Scientist: The target is a DUF1311 domain-containing protein from Henriciella.

Target sequence: MTPRTVLLPLALLLFASGCQGYKTRGACDDDVDRLQGAIRDTTTYLDALRPELRAGFAELHDCDRISEGCDAETWLLRAQNMQRAHQDVRTRFARAVELWSPDACVPHLQNYTLSPPDPATWRGYFFTLDETGDQIDELVDRFERRVG

Starting minibinder: MKKEEIKEMLKERAENGATVDEIVEILLATEEAAKAGKLTDEEIVDMLKAVLNIAQALPPEKRKELAKYLREEAAKGSEYAETIAHLLEIYM

Modelled complex:
């Protein structure tokens, strides 16, 4: 066996990997905190969005049944505002997920000193954001057609 | 539950309908598989969409029953139950 020759190159590779490829524990803590904060902010937004969507579809149903008194112009502006706010929230959330780099934090994950959110968690949030975004887009499209 | 079993159950219930209990069972199994790293991102999205479509096909009283059950599971910590309940409640 040639353990001395093999050990020297392996030690240099491990040292170079550890020093050049990994973030500090503190930087990884900050990244996890940022991701957890983004998840909380997105949850708060989605909770506030739900009654707004419900109201929009209720108004749309009323407009479809009785054309007089339908305030489609006001609701179109409201739905467009929802659309812009939604895109902003989705962009901020996606950025927080993108900035989380578990590969850069491997030593702290292996030592069980870092507890990031499960990837399945933010996949659920992306699904919800995309589905509710489609609902907002439907409101905009439907009210645009009524405004003419 | 293995992902192949989840996929087969989703296909069968999409064709034949599902009870509230069956929908919750499949959703929780999907979440467990996702957290175990057994599903790709695309598979998670496909399965969540399938669950939502099956749930939306329920009669209105059953959708309300399902949303309540999902909120109970969300209070126990199920994030996918919260996700589906939120989306169902938009249309109720």

Colleague: Every verdict on binding here comes from assessing a predicted interface, so structures and outcomes alike are computed rather than measured.

Scientist: The first swap is D41K. Asp41, on the binder's third helix, forms a salt bridge with the target's Arg123. What happens?

Colleague: The design ranks far worse than the start, and the model cannot place it on the target with confidence. Reversing the charge probably turns attraction to Arg123 into repulsion. The start remains the working design.

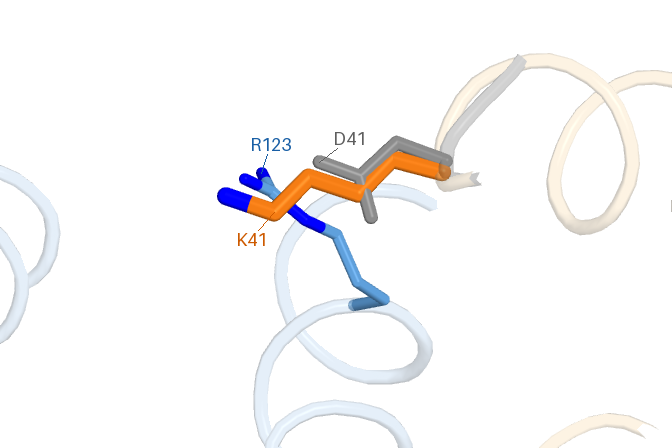
D41K laid onto the earlier pose beside target Arg123, with the old side chain gray, the new one orange and target residues blue. Dashes in these pictures mark polar contacts in a single prediction; only those that persist from model to model count as bonds in the text.

Scientist: How about L52Q? Binder Leu52, also on helix 3, only grazes the target's Phe127 and Glu131.

Colleague: That is computed to be unfavorable, with no reliable arrangement of the complex. Such light contacts explain little, though polar glutamine may suit the edge of an aromatic ring less well than leucine.

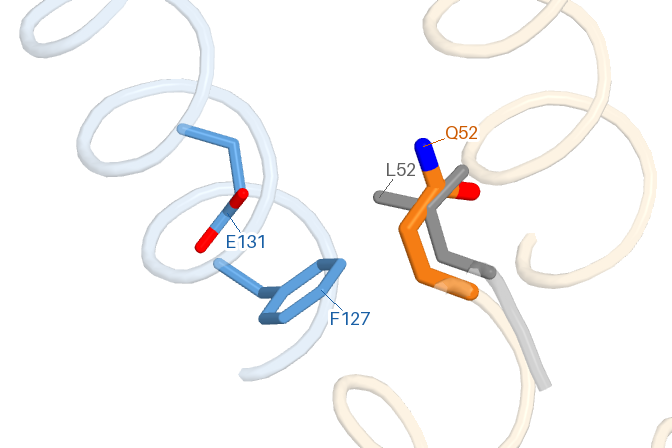
L52Q with target Phe127 and Glu131.

Scientist: E43D shortens an acidic side chain on helix 3 that has no lasting contact with the target. Does it matter?

Colleague: It is predicted to be neutral. Aspartate keeps the charge and likewise finds no steady partner, so the interface presumably sees little difference. The working design keeps Glu43.

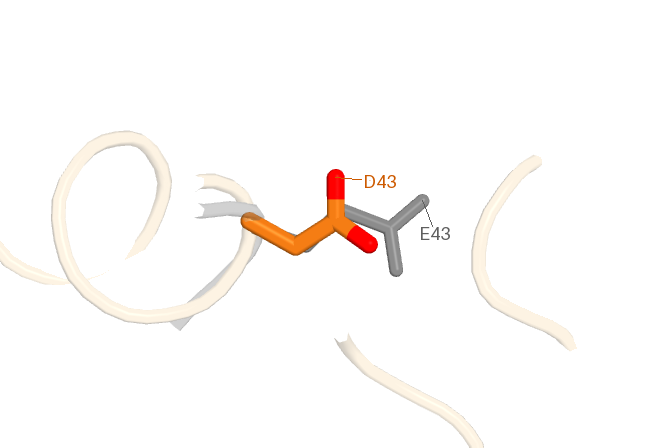
E43D, with no target residue near enough to show.

Scientist: On helix 5, binder Ile90 rests against the target's Leu53. What does I90E do?

Colleague: By the model, this design is far less likely to bind, and its placement is uncertain. A plausible reason is that the interface, as it stands, cannot afford to trade a hydrophobic contact for a charge that prefers water.

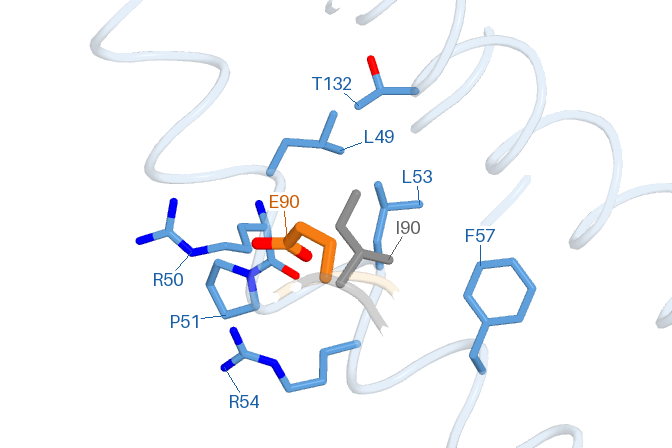
I90E laid onto the earlier pose, near target residues including Leu53, Phe57 and Thr132.

Scientist: And K35N? Lys35, on the binder's second helix, lies against target Asp118.

Colleague: It ranks worse, and no dependable pose emerges. Asparagine is shorter and uncharged, so it may lose both the reach to Asp118 and a general attraction to that acid.

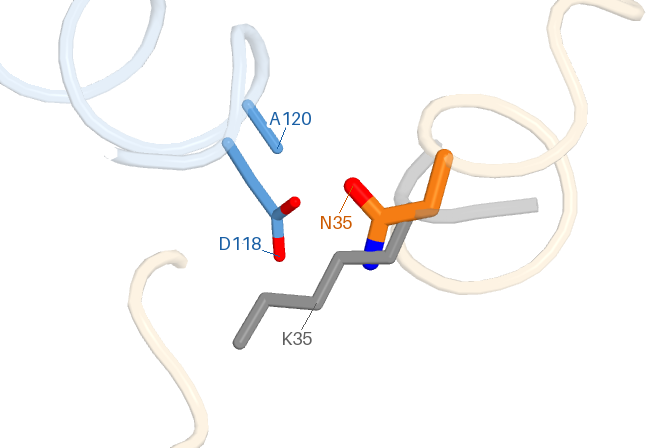
K35N with target Asp118 and Ala120.

Scientist: Binder Glu89, on helix 5, has a salt bridge to target Arg50 and a backbone hydrogen bond to target Arg54. How does E89D fare?

Colleague: It is predicted to be deleterious. Asp89 keeps the backbone bond and touches Arg50, but the salt bridge goes, as does a hydrogen bond from binder His86 to the backbone of target Leu46. With the charge unchanged, the likely problem is a side chain one carbon too short.

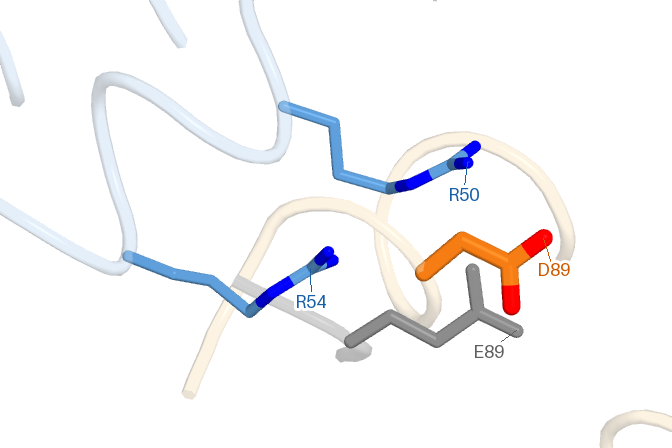
E89D with target Arg50 and Arg54.

Scientist: What about K49I? Lys49, on binder helix 3, leans on the target's Phe127 and Glu131, forming a salt bridge with the latter.

Colleague: That is computed to be strongly unfavorable, leaving no trustworthy pose. Lysine offers a hydrocarbon stem for the ring and a charged tip for the acid. Isoleucine offers only hydrocarbon, which probably falls short here.

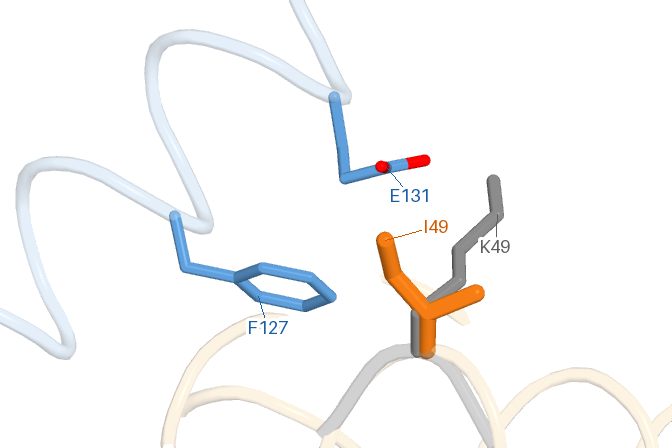
K49I laid onto the earlier pose, with target Phe127 and Glu131.

Scientist: Next is Y80S, on helix 5. Binder Tyr80 covers the target's Ala120 and Gly124 and hydrogen-bonds to the Ala120 backbone.

Colleague: The design ranks far worse, and the model is unsure where it sits. Alanine and glycine leave room on a helix surface for a broad ring, and serine is probably too small to fill it or reach the backbone.

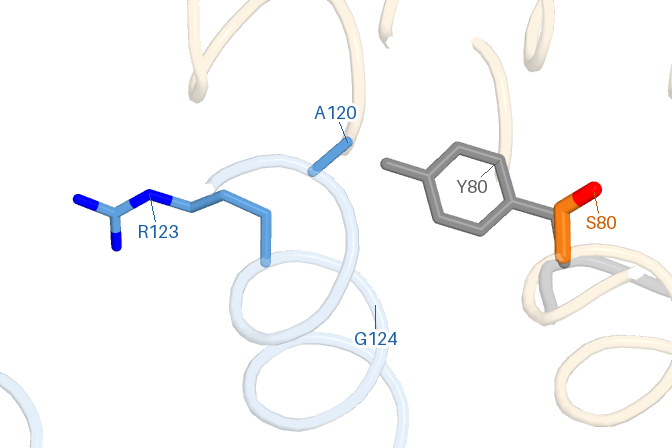
Y80S laid onto the earlier pose, with target Ala120, Arg123 and Gly124.

Scientist: Binder Val45, on helix 3, just brushes target Phe127. What comes of V45D?

Colleague: It makes the design far more likely to bind, by the model. Asp45 forms a salt bridge with target Arg123, already the partner of binder Asp41. A second acid there seems to outweigh the lost contact between binder Thr83 and Phe127. This becomes the working design.

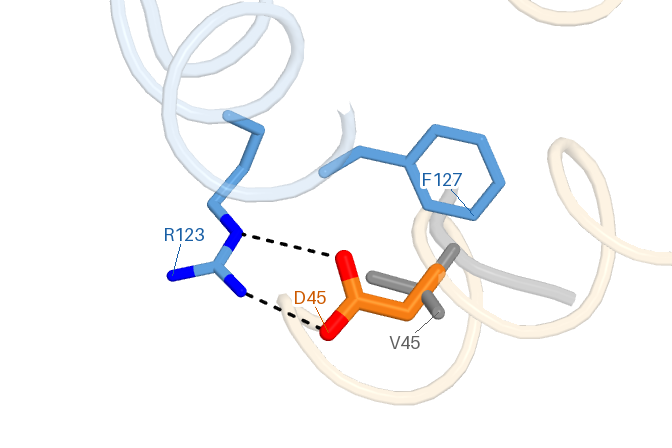
V45D with target Arg123 and Phe127.

Scientist: E82Y/Y91R changes two positions on helix 5. Binder Glu82 has no steady target partner, while Tyr91 lies against the target's Phe57 and Gln135. How does the pair do?

Colleague: It ranks far better, and both swaps enter the working design. Tyr82 hydrogen-bonds to target Asp47. Arg91 stays against Phe57, hydrogen-bonds to Gln135 and adds a salt bridge to target Glu138. Nearby, binder Thr83 gains contacts with target Phe127 and Thr128, and binder Ile90 with Phe57. The new polar links may secure the helix at two points, but neither swap can be credited alone.

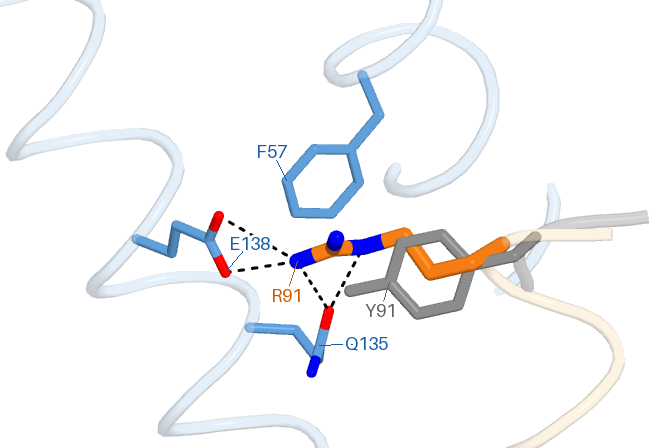
Y91R with target Phe57, Gln135 and Glu138.

Scientist: Now Y80N. Binder Tyr80 still sits over target Ala120 and Gly124, with its hydrogen bond to the backbone. What does asparagine do there?

Colleague: It is predicted to be strongly deleterious. Asn80 makes no lasting target contact, and neighboring Glu79 loses its hydrogen bond to target Thr121. As with serine, a small polar group apparently cannot replace the ring's reach and surface.

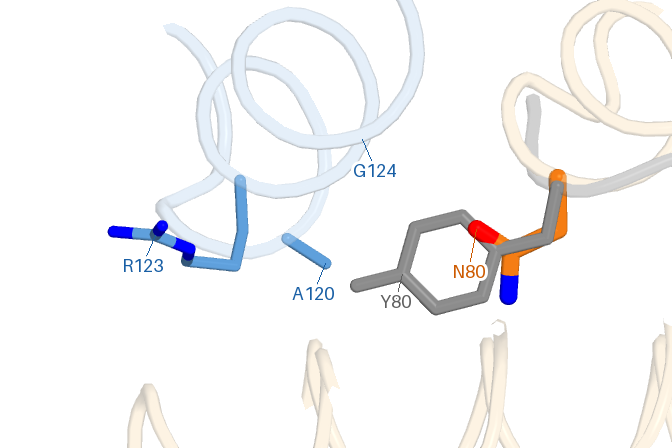
Y80N with target Ala120, Arg123 and Gly124.

Scientist: What about D45G/R91L? Binder Asp45 pairs with target Arg123, and binder Arg91 meets target Phe57, Gln135 and Glu138.

Colleague: Together they are computed to be highly unfavorable. Gly45 only skims target Phe127, Leu91 hardly reaches Gln135, and both salt bridges vanish. Those losses are the likely cause, and glycine may also loosen helix 3, but the share of each swap is unknown.

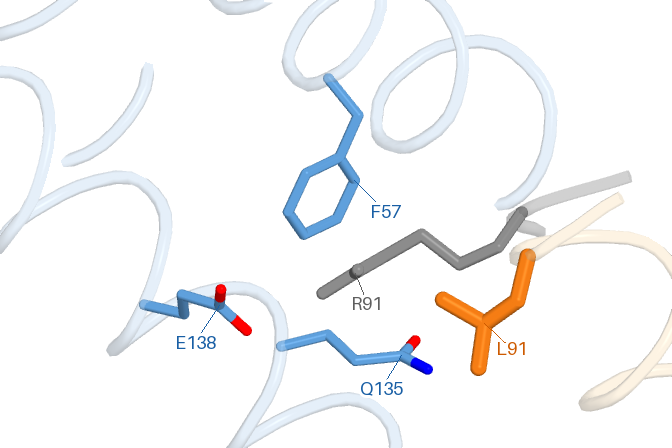
R91L with target Phe57, Gln135 and Glu138.

Scientist: Binder Leu48, on helix 3, sits against target Phe127. How does L48K compare?

Colleague: It ranks far worse. Lys48 still touches Phe127, but binder Lys49 no longer does. Contacts from binder Lys35 to target Asp118 and binder Ile44 to target Arg123 also disappear. A positive charge in this hydrophobic spot may disturb the surrounding fit.

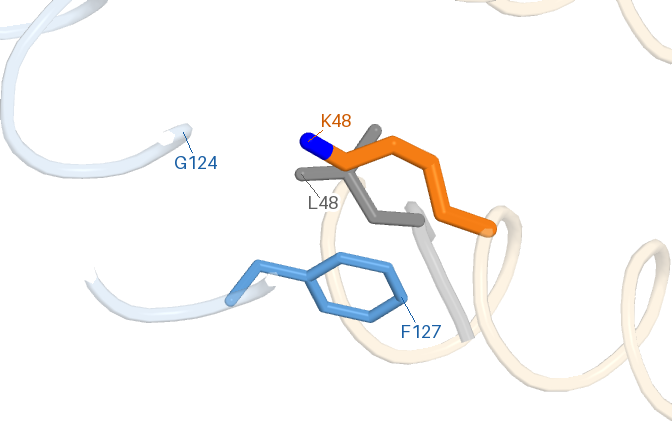
L48K with target Gly124 and Phe127.

Scientist: And L87H? Leu87, on binder helix 5, contacts the target's Phe127 and Glu131.

Colleague: By the model, the design is about as likely to bind as before. His87 keeps Glu131 and trades Phe127 for target Thr128 and Thr132. These polar neighbors may accommodate histidine well enough to offset the loss. Leu87 stays.

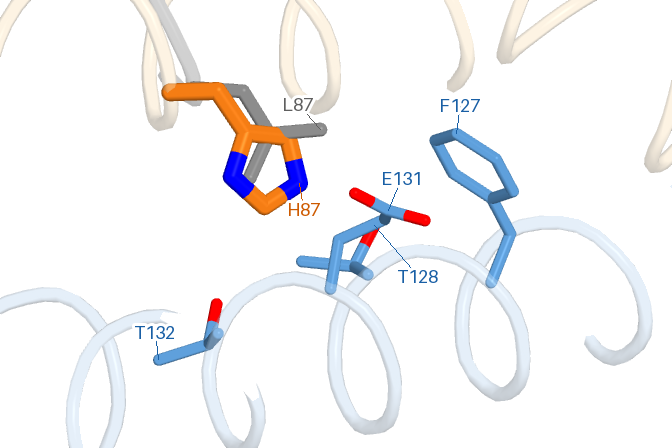
L87H with target Phe127, Thr128, Glu131 and Thr132.

Scientist: Next door, binder His86 touches target Leu46 and Arg50 and hydrogen-bonds to the arginine. What does H86D give?

Colleague: The swap is predicted to be neutral. Asp86 forms a salt bridge with Arg50 but also sits near the negative charge of target Asp47, so attraction and repulsion may roughly cancel. The working design keeps His86.

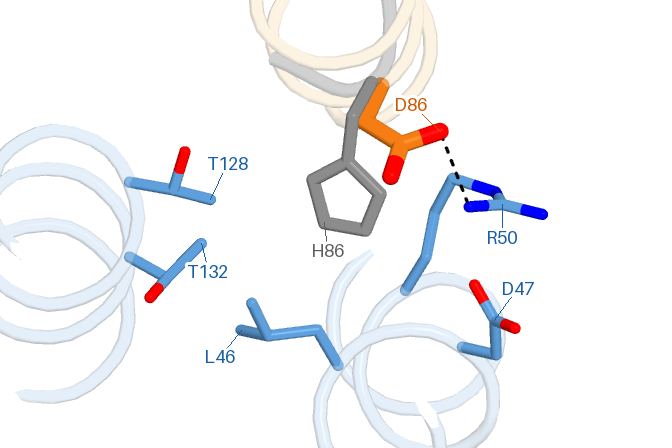
H86D with target residues including Leu46, Asp47 and Arg50.

Scientist: Binder Thr83, on the same helix, touches target Phe127 and hydrogen-bonds to target Thr128. What happens with T83L?

Colleague: It is computed to be favorable and joins the working design. Leu83 settles against target Gly124, Tyr125 and Thr128. Binder Tyr82 also gains packing against target Thr43 and Asp47, plus a hydrogen bond to the Thr43 backbone. Filling the space beside the glycine probably repays the loss of threonine's hydrogen bond.

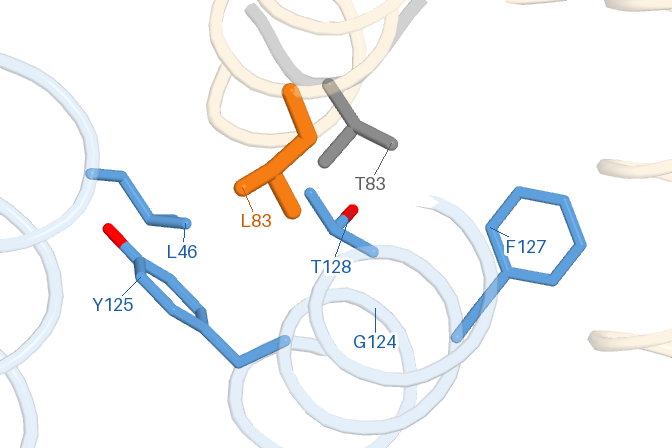
T83L with target residues including Gly124, Tyr125, Phe127 and Thr128.

Scientist: Binder His86 now rests on target Leu46 and hydrogen-bonds to target Arg50 and Thr132. How about H86W?

Colleague: It ranks about the same. Trp86 spreads across target Leu46, Leu49, Arg50 and Thr132 and hydrogen-bonds to the Leu46 backbone. However, binder Tyr82 loses some of its contacts, and binder Ile90 trades target Phe57 for Arg50. The larger ring seems to gain at its neighbors' expense, and it is not kept.

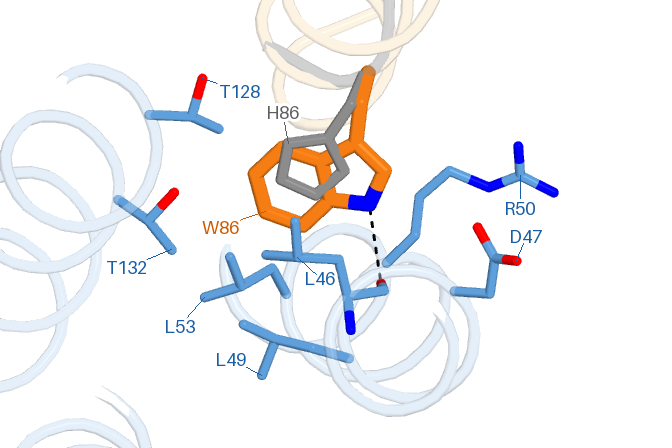
H86W with target residues including Leu46, Leu49, Arg50 and Thr132.

Scientist: L48G removes the binder side chain at position 48, which lies on target Phe127. What is the result?

Colleague: It is predicted to be neutral, although Gly48 scarcely meets the ring. The contacts do not explain that tolerance. It suggests that lysine's cost came more from its charge than from losing leucine, though the working design has since gained Leu83. Leu48 stays.

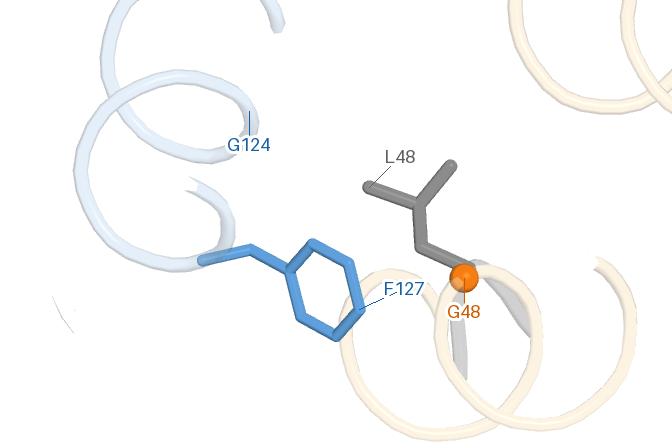
L48G with target Gly124 and Phe127.

Scientist: What does I90E do in this working design, where binder Ile90 touches target Leu53, Phe57 and Gln135?

Colleague: Here it ranks about level with the working design and is not carried forward. Glu90 lies against target Leu53 and Thr132 and hydrogen-bonds to the threonine. The same swap ranks far worse in the starting sequence, so the contacts added since may hold the binder in place well enough for glutamate to find a partner.

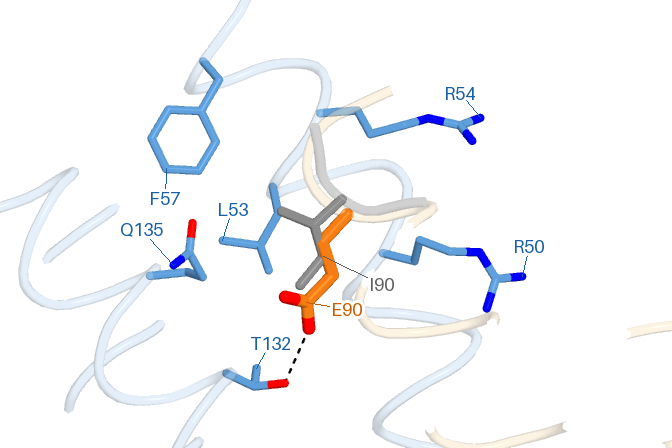
I90E with target residues including Leu53, Phe57, Thr132 and Gln135.

Scientist: Which design is best overall?

Colleague: The one carrying V45D/E82Y/T83L/Y91R. It ranks far better than the start, and its interface is predicted with confidence.

Its sequence: MKKEEIKEMLKERAENGATVDEIVEILLATEEAAKAGKLTDEEIDDMLKAVLNIAQALPPEKRKELAKYLREEAAKGSEYAYLIAHLLEIRM

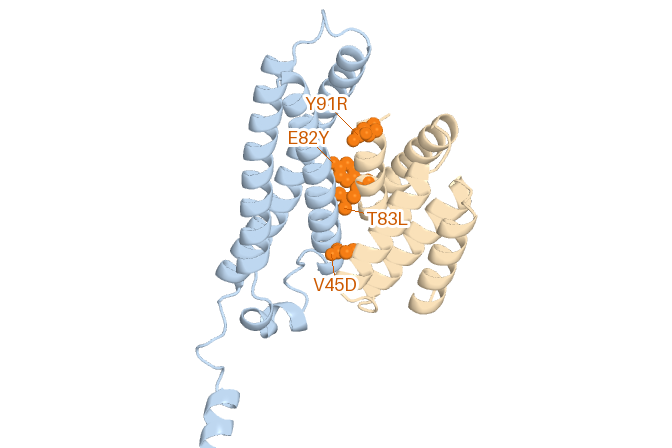
The whole final complex, with the target pale blue, the binder pale orange and side chains that differ from the start as orange spheres.

Scientist: So what does this target want from a binder?

Colleague: The predictions favor an interface carried mainly by binder helices 3 and 5, with well-matched charges. That means acids at binder positions 41 and 45 for target Arg123, lysine at 49 for target Glu131 and Phe127, and glutamate's full length at 89 for target Arg50. Lys35, on binder helix 2, adds support at target Asp118.

They also favor bulk where the target has small residues, with tyrosine at 80 and leucine at 83 around target Gly124. Binder Tyr82 and Arg91 are favored as a pair, reaching target Asp47 and Glu138. Binder positions 86 and 87 accept some variety. So does 90 once the other contacts are in place, though isoleucine is the safer choice.

On the binder, the predictions argue against lysine at 41 or 48, glutamine at 52, small polar residues at 80, and shortening or neutralizing the side chains that form salt bridges.